The target is a polymer-forming cytoskeletal protein from Gammaproteobacteria.

Target sequence: MVVNFNILKGNVSWNATVHQLNSDILLRHVLMKGNVANVNIEFSYCEKTCEGDIINEENQLIGNFSITH

Starting nanobody, numbered sequentially along the chain: DVQLVESGGGLVQAGGSLRLSCAASGFTISDYSMYWGRQAPGKGREWVSGIYSDGGDPAYASSVKGRFTISRDNAKNTLYLQMNNLKPEDTALYYCVKVTPKYDSSGRFLRNETYWGQGTQVTVSS

Computed backbone of the complex, before any changes:
């Protein structure tokens, strides 16, 4: 499956092919490419829209992601 | 029962080296993604390096890449950070971090839970 990432700070976007959708794999990608300093990142996901939010430890929205497939 | 005990910090001159250790108990270190994080005076916590349970390549923050090496010894249940060519800006409290995915009832994730150790102080003088 392909995950499309968008980080609001700096308007950074990329995609990645992953074999499964889990928060550990998502965190790995966000840390490496998203210019995010802290590992305390939460993800939400809506199966109906295939879209999710990326939220920092202060409960602020810092980005979003979407799934294609 | 989860415990992370960091050690190996100290005072070192710029250009020097240190090796940090994190002894883990209450879980098997190889089953989880593990990170080193740090917090410099007056700043927020930031990640430094990660090592992954699925065998993926270790990752490094751009500020330390090429100077720091993360590793683990599964027999000792211990995580390591080799720090070379240290700079004054590396001065921080260094933490071992365990990351645990949380899942909802459908088997989808909702968040990662992080457990941080007490930290070991690294001070780099110019």
């Amino acid at each position: 499956m392909v995950v499309n990432f968008n980080i609001l700070k700096g308007n950074v976007s990329w995609n990645a092919t992953v074999h499964q959708l889990n928060s550990d794999i998502l965190l790995r990608h966000v840390l490496m490419k998203g210019n995010v300093a802290n590992v305390n990142i939460e993800f939400s996901y809506c199966e109906k829209t295939c879209e999710g939010d990326i939220i920092n430890e202060e409960n602020q929205l810092i980005g979003n992601f979407s799934i294609t497939h | 029962d989860v415990q992370l005990v960091e050690s190996g910090g100290g005072l070192v001159q710029a250009g020097g080296s240190l090796r940090l250790s994190c002894a883990a108990s209450g879980f098997t270190i190889s089953d989880y993604s593990m990170y080193w994080g740090r917090q410099a005076p007056g700043k927020g916590r930031e990640w430094v390096s990660g090592i992954y349970s699925d065998g993926g390549d270790p990752a490094y923050a751009s500020s330390v890449k090429g100077r720091f090496t993360i590793s683990r010894d599964n027999a000792k249940n211990t995580l390591y950070l080799q720090m070379n060519n240290l700079k004054p800006e590396d001065t921080a409290l260094y933490y071992c971090v365990k990351v645990t995915p949380k899942y909802d009832s459908s088997g989808r994730f909702l968040r990662n839970e992080t457990y941080w150790g007490q930290g070991t102080q690294v001070t780099v003088s110019s």

All structures and effects on binding described here come from computational prediction, not from laboratory measurement.

## Step 1: S106→R

The binder's S106, in CDR3, has no lasting contact with the target. With arginine there, predicted binding is essentially unchanged. The longer, charged side chain finds no regular partner either, so the starting design remains the incumbent.

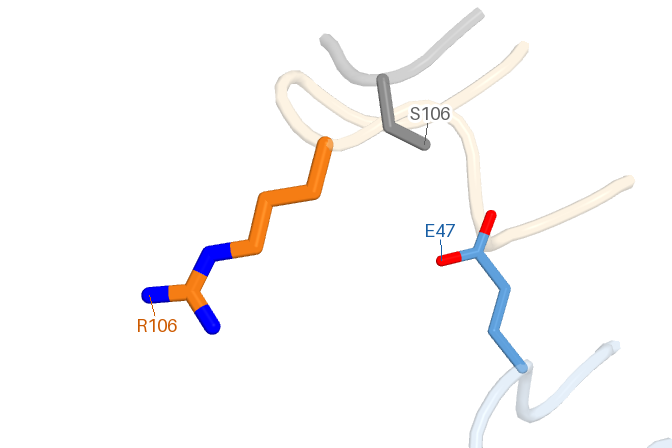
S106→R near the target's E47, with the old side chain in gray, the new one in orange and target residues in blue. Each close-up shows one of several predicted models, with close polar atoms joined by dashes; some don't hold up in repeat predictions, and the text doesn't count them.

## Step 2: F109→L

F109, also in CDR3, only grazes the target's F43. Replacing it with leucine is computed to be neutral, and the mutation is dropped. Leucine brushes the target's F43 and S44, while the binder's T114 stops resting against target N40. The aromatic ring apparently contributes little that leucine cannot.

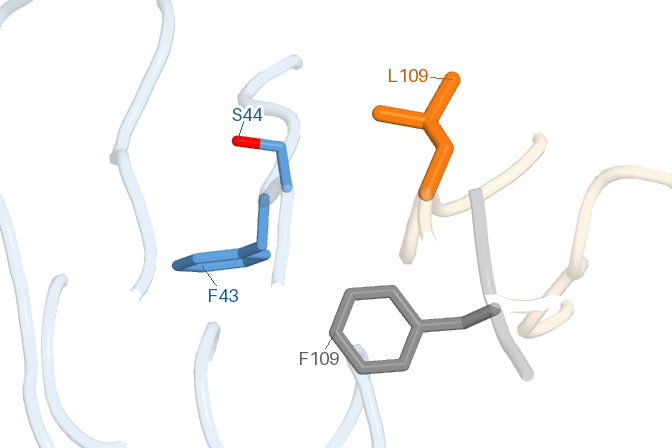
F109→L beside target F43 and S44, with the old binder superposed on the new pose.

## Step 3: L110→M and T114→I

In CDR3, L110 makes a main-chain hydrogen bond with the target's strand residue F43, and T114 lies against the target's N40 and hydrogen bonds to it. Predicted binding is stronger with the pair, which goes into the new incumbent.

M110 keeps the main-chain bond and nestles against target L21, S23, F43 and Y45, while I114 trades the polar contact for packing against target V39. Elsewhere, binder D54 and P101 pick up target H19 and D24, respectively, and binder Y35 loses target L27 and V39. Better nonpolar packing is the likely gain, with flexible methionine reaching a surface that branched leucine misses, but the credit cannot be divided between the mutations.

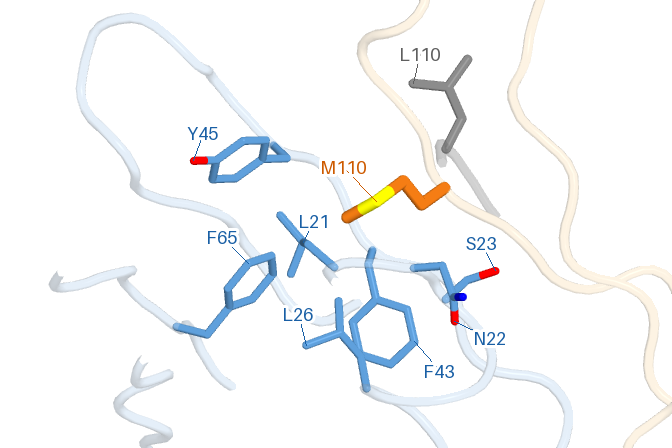
L110→M among target residues including L21, S23, F43 and Y45.

## Step 4: S33→N

S33 in CDR1 hydrogen bonds to D24 on the target's helix. Asparagine is computed to be unfavorable, and we keep serine. The variant has no reliable docked position, so its contacts cannot be read. An amide can also donate a hydrogen bond, but it may be too long for a spacing that suits a hydroxyl.

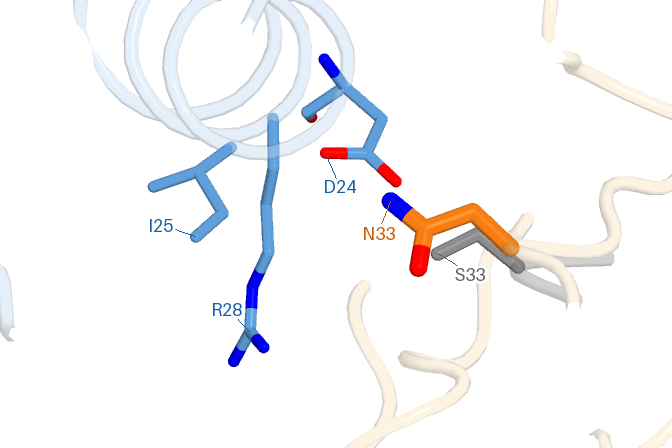
S33→N with target D24, I25 and R28.

## Step 5: P101→K

The CDR3 proline rests against the target's D24. Lysine makes predicted binding much weaker and is rejected. The complex is too uncertain to show whether the amine reaches that carboxylate. Proline restrains the backbone, and losing that restraint may cost more than an opposite charge can repay.

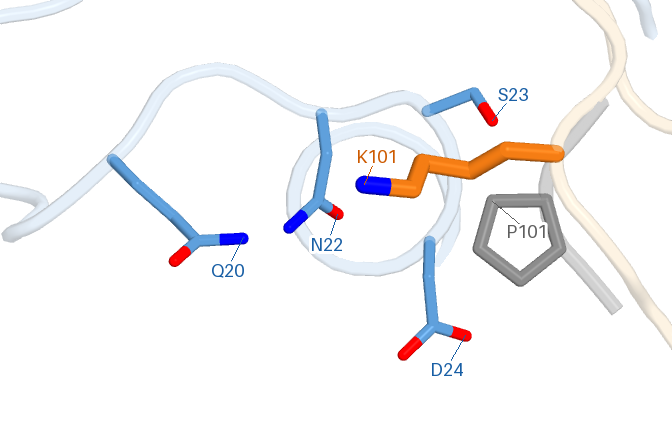
P101→K with target Q20, N22, S23 and D24.

## Step 6: Y35→S

In the incumbent, Y35 of CDR1 leans on L31 of the target's helix. Cutting it back to serine is computed to be strongly unfavorable, so tyrosine stays. No dependable binding mode emerges. Removing the ring probably leaves a gap beside the leucine that a small polar group cannot fill.

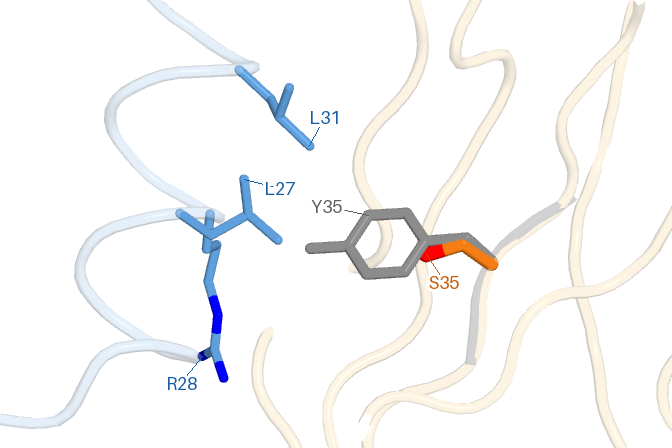
Y35→S by target L27, R28 and L31, with the variant superposed on the earlier design's pose.

## Step 7: P101→R

Here arginine replaces the proline that lies against the target's D24. Predicted binding is far weaker, and the incumbent stands. As with lysine, the binder cannot be placed with confidence. Both long cations fare badly, which suggests a need for proline's compactness or stiffness, although the charge itself could be unwelcome.

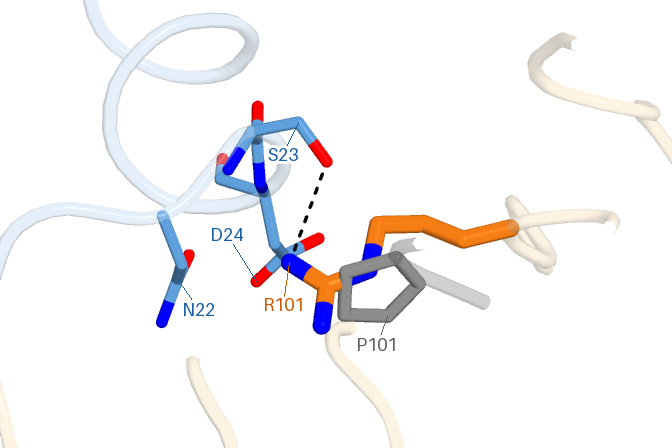
P101→R with target N22, S23 and D24.

## Step 8: D54→E

D54 in CDR2 forms a salt bridge with the target's R28 and touches its H19. Lengthening it to glutamate leaves predicted binding about the same, and aspartate is retained. E54 holds neither contact, while binder V99 now meets target L27 and binder M110 meets target F65. Either the salt bridge is worth little or the new packing offsets its loss.

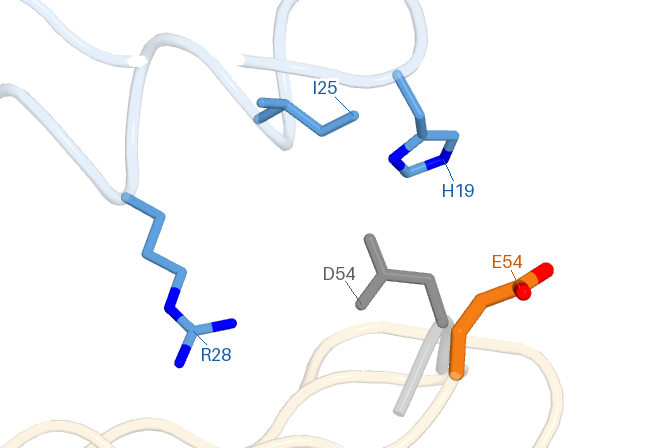
D54→E with target H19, I25 and R28.

## Step 9: R108→I

R108 in CDR3 formed a salt bridge with the target's E47 in the starting design, but in the incumbent it makes a main-chain hydrogen bond with target Y45. The change to isoleucine is computed to be neutral and is not carried forward. I108 makes the same bond, which plausibly explains why so different a side chain is tolerated.

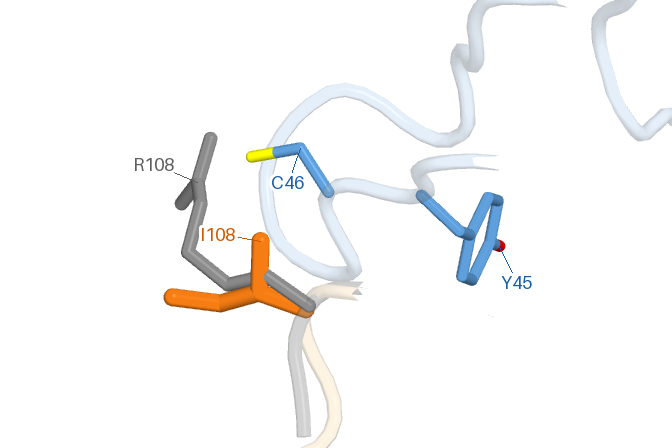
R108→I beside target Y45 and C46.

## Step 10: R111→Y

R111 in CDR3 lies along the target's E42 and forms a salt bridge with it, while its backbone hydrogen bonds to target S23. Tyrosine is computed to be favorable, and this variant becomes the incumbent.

Y111 gives up the salt bridge but keeps the backbone bond and the packing against E42. Binder P101 also gains target N22, and binder M110 gains target L26. A flat, fairly rigid ring may cover the glutamate's side chain and settle the loop better than a mobile arginine does.

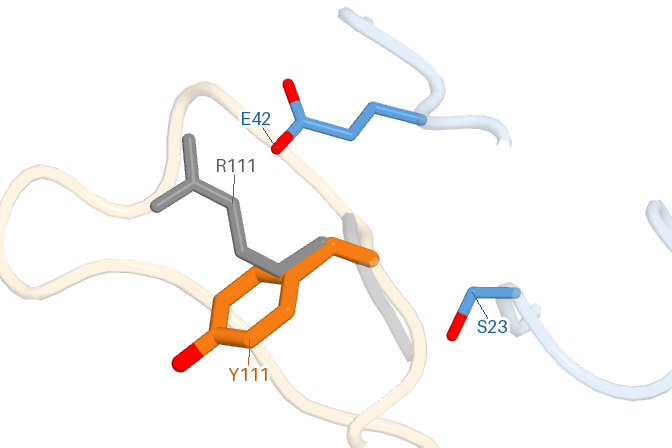
R111→Y with target S23 and E42.

## Step 11: G50→S

G50 in CDR2 makes no persistent contact with the target. With serine in its place, predicted binding is much weaker, so glycine stays. The variant's placement is unreliable, and the contacts offer no explanation. There may be no room for a side chain, or the nanobody may need glycine's backbone freedom here.

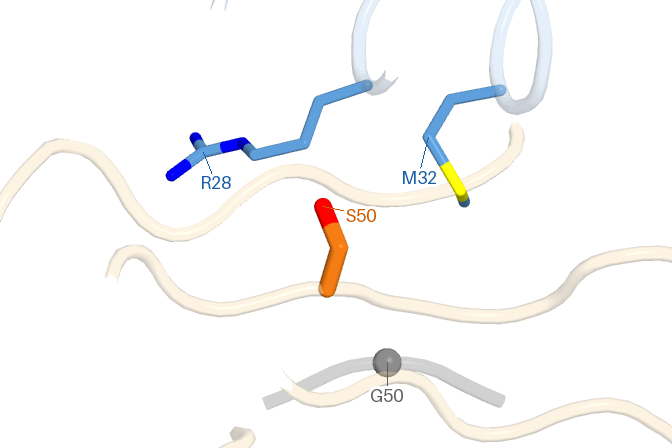
G50→S near target R28 and M32.

## Step 12: Y52→H and I114→F

Y52 in CDR2 lies against the target's R28, and I114 now touches both V39 and N40 of the target. Together the mutations are computed to be highly unfavorable, and both are discarded. No trustworthy complex is obtained. Histidine may be a poorer partner for arginine than tyrosine's electron-rich ring, or phenylalanine may crowd the V39 loop; either could be responsible.

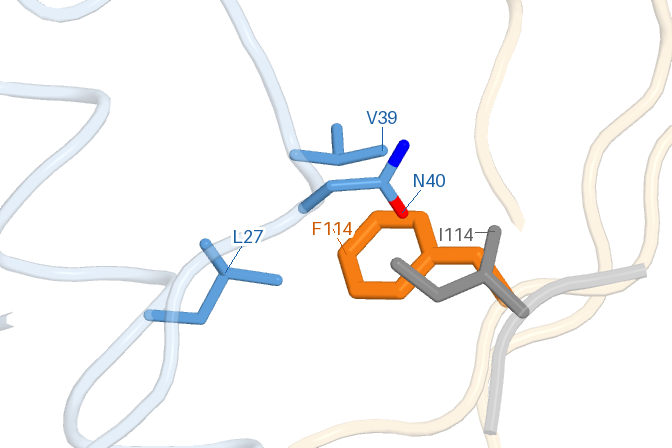
I114→F by target L27, V39 and N40, with the variant superposed on the earlier design's pose.

## Step 13: R108→I and N112→V

R108 has its main-chain bond to the target's Y45. N112, in CDR3, sits against target S23 and hydrogen bonds to its side chain and to the backbone of S23 and D24. Predicted binding is far weaker for this pair, leaving the incumbent in place.

The docking becomes uncertain. Since R108→I alone was neutral in an earlier background, suspicion falls on valine, whose side chain cannot make the amide's hydrogen bonds at the start of the target helix.

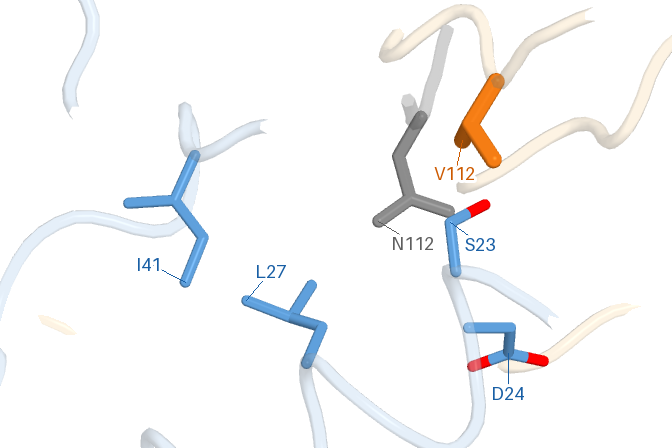
N112→V by target S23, D24, L27 and I41, with the variant superposed on the earlier design's pose.

## Step 14: Y52→W and M110→L

Y52 rests on the target's R28, while M110 contacts target L21, N22, S23, L26, F43 and Y45 and keeps its main-chain bond to F43. This combination is computed to be very unfavorable and is set aside. It yields no well-defined complex. Leucine at 110 was compatible with docking in the starting design, so an oversized tryptophan is a plausible culprit, but lost methionine packing may contribute too.

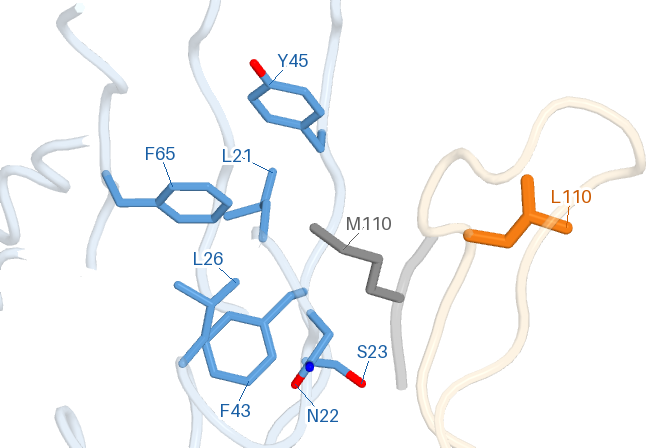
M110→L among target residues including L21, L26, F43 and Y45.

## Step 15: M110→I and Y111→F

M110 spans the target patch formed by L21, N22, S23, L26, F43 and Y45, and Y111 covers target E42 while its backbone bonds to S23. The double mutation gives weaker predicted binding, so neither change is kept.

F111 reproduces the tyrosine's contacts. I110 holds the main-chain bond and still touches L21, F43 and Y45, but loses N22, S23 and L26. That points toward the shorter, β-branched isoleucine, though a role for the missing tyrosine hydroxyl cannot be excluded.

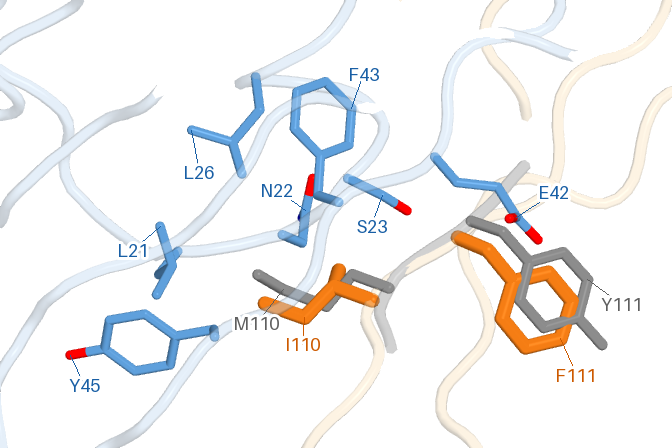
M110→I and Y111→F with target residues including L21, S23, L26, E42, F43 and Y45.

## Step 16: Y103→R

Y103 in CDR3 hydrogen bonds to the backbone of the target's L21. Predicted binding is stronger with arginine, which joins the incumbent. R103 only skims target L21 and E47, and binder M110 loses target N22 and L26, so the contacts do not explain the gain. A loose electrostatic attraction to E47 is conceivable, but no salt bridge appears.

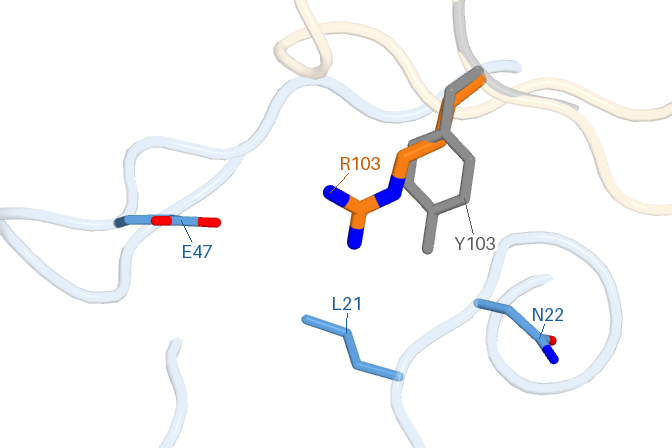
Y103→R with target L21, N22 and E47.

## Step 17: R108→N

R108 still meets the target's Y45 through a main-chain hydrogen bond. Asparagine makes no appreciable difference to predicted binding, and arginine remains. N108 preserves the bond just as isoleucine did. With charged, nonpolar and neutral polar residues all performing alike, the backbone seems to do the work.

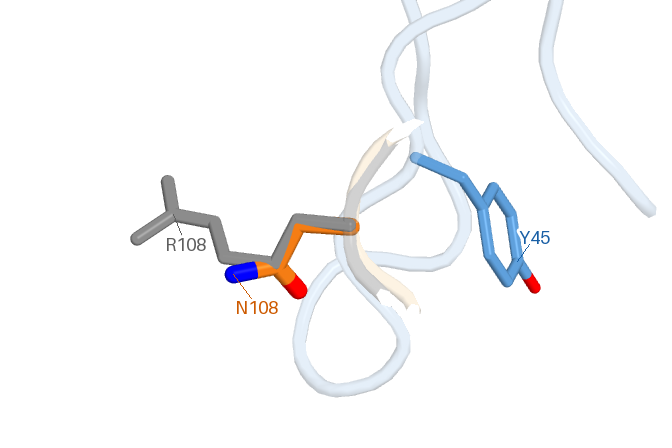
R108→N beside target Y45.

## Step 18: Y111→F and N112→F

Y111 lies over the target's E42 with its backbone bonded to S23, and N112 hydrogen bonds to target S23 and D24. Making both phenylalanine is computed to be strongly unfavorable, and the incumbent holds. The resulting arrangement is too uncertain to interpret. F111 kept its contacts in step 15, so the likelier cause is a bulky, nonpolar ring replacing the amide at 112.

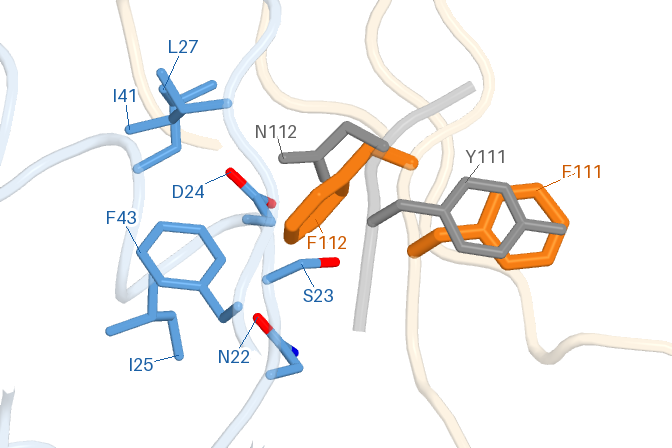
Y111→F and N112→F by target residues including S23, D24, L27 and F43, with the variant superposed on the earlier design's pose.

## Step 19: N112→H

This time N112 changes alone, from a side chain that bonds to the target's S23 hydroxyl and the backbone of S23 and D24. Predicted binding is much weaker with histidine, and asparagine is kept.

H112 retains the bonds to S23, exchanges the D24 backbone for that of target I41, and presses against target S23, L27 and F43. Binder M110 regains target N22 and L26, while binder P101 loses N22. The added contacts do not rescue it. Together with the valine and phenylalanine variants, this suggests that the site needs a compact amide able to reach the D24 backbone.

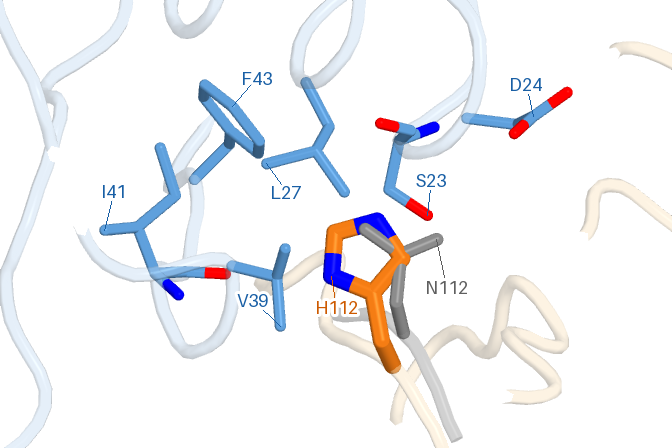
N112→H among target residues including S23, D24, L27, I41 and F43.

## What this target wants

The best design is the incumbent from step 16, carrying Y103→R, L110→M, R111→Y and T114→I. Its predicted binding is much stronger than that of the starting nanobody, and its interface is modelled with confidence.

Final sequence: DVQLVESGGGLVQAGGSLRLSCAASGFTISDYSMYWGRQAPGKGREWVSGIYSDGGDPAYASSVKGRFTISRDNAKNTLYLQMNNLKPEDTALYYCVKVTPKRDSSGRFMYNEIYWGQGTQVTVSS

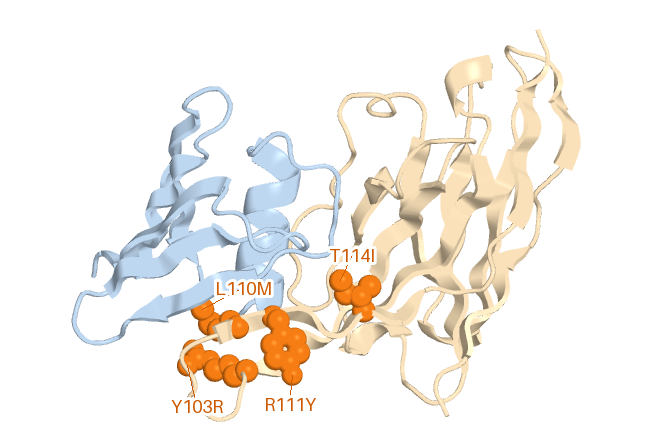
The final complex, with the target in pale blue, the binder in pale orange and the side chains that differ from the start as orange spheres.

The predictions favor a CDR3 that pairs with the target's strand while gripping the start of its helix. Binder positions 108 and 110 make main-chain bonds to target Y45 and F43. The side chain at 108 has latitude, whereas 110 appears best served by flexible methionine reaching target L21, S23, F43 and Y45. Asparagine at 112 and proline at 101 suit the target's S23 and D24 region. Tyrosine is preferred to arginine over target E42 at 111, and arginine to tyrosine at 103, the latter for unclear reasons. Isoleucine at 114 fits against target V39 and N40, though it was introduced only alongside M110.

Along the helix, the favored binder has a small hydroxyl at 33 for target D24, an aromatic ring at 35 for L31, and glycine at 50. Y52 against target R28 looks worth keeping, although it was changed only in pairs. The binder's W47 at target L31, V36 and A37, its A59 at M32 and its W116 at V39 complete the interface but are untested.

The predictions argue against enlarging binder positions 33 or 50, shrinking 35, putting a long cation at 101, or replacing the amide at 112. They also give little reason to pursue salt bridges for their own sake, since the one to target R28 can be lost without net predicted cost and the one to E42 is given up in a favorable step.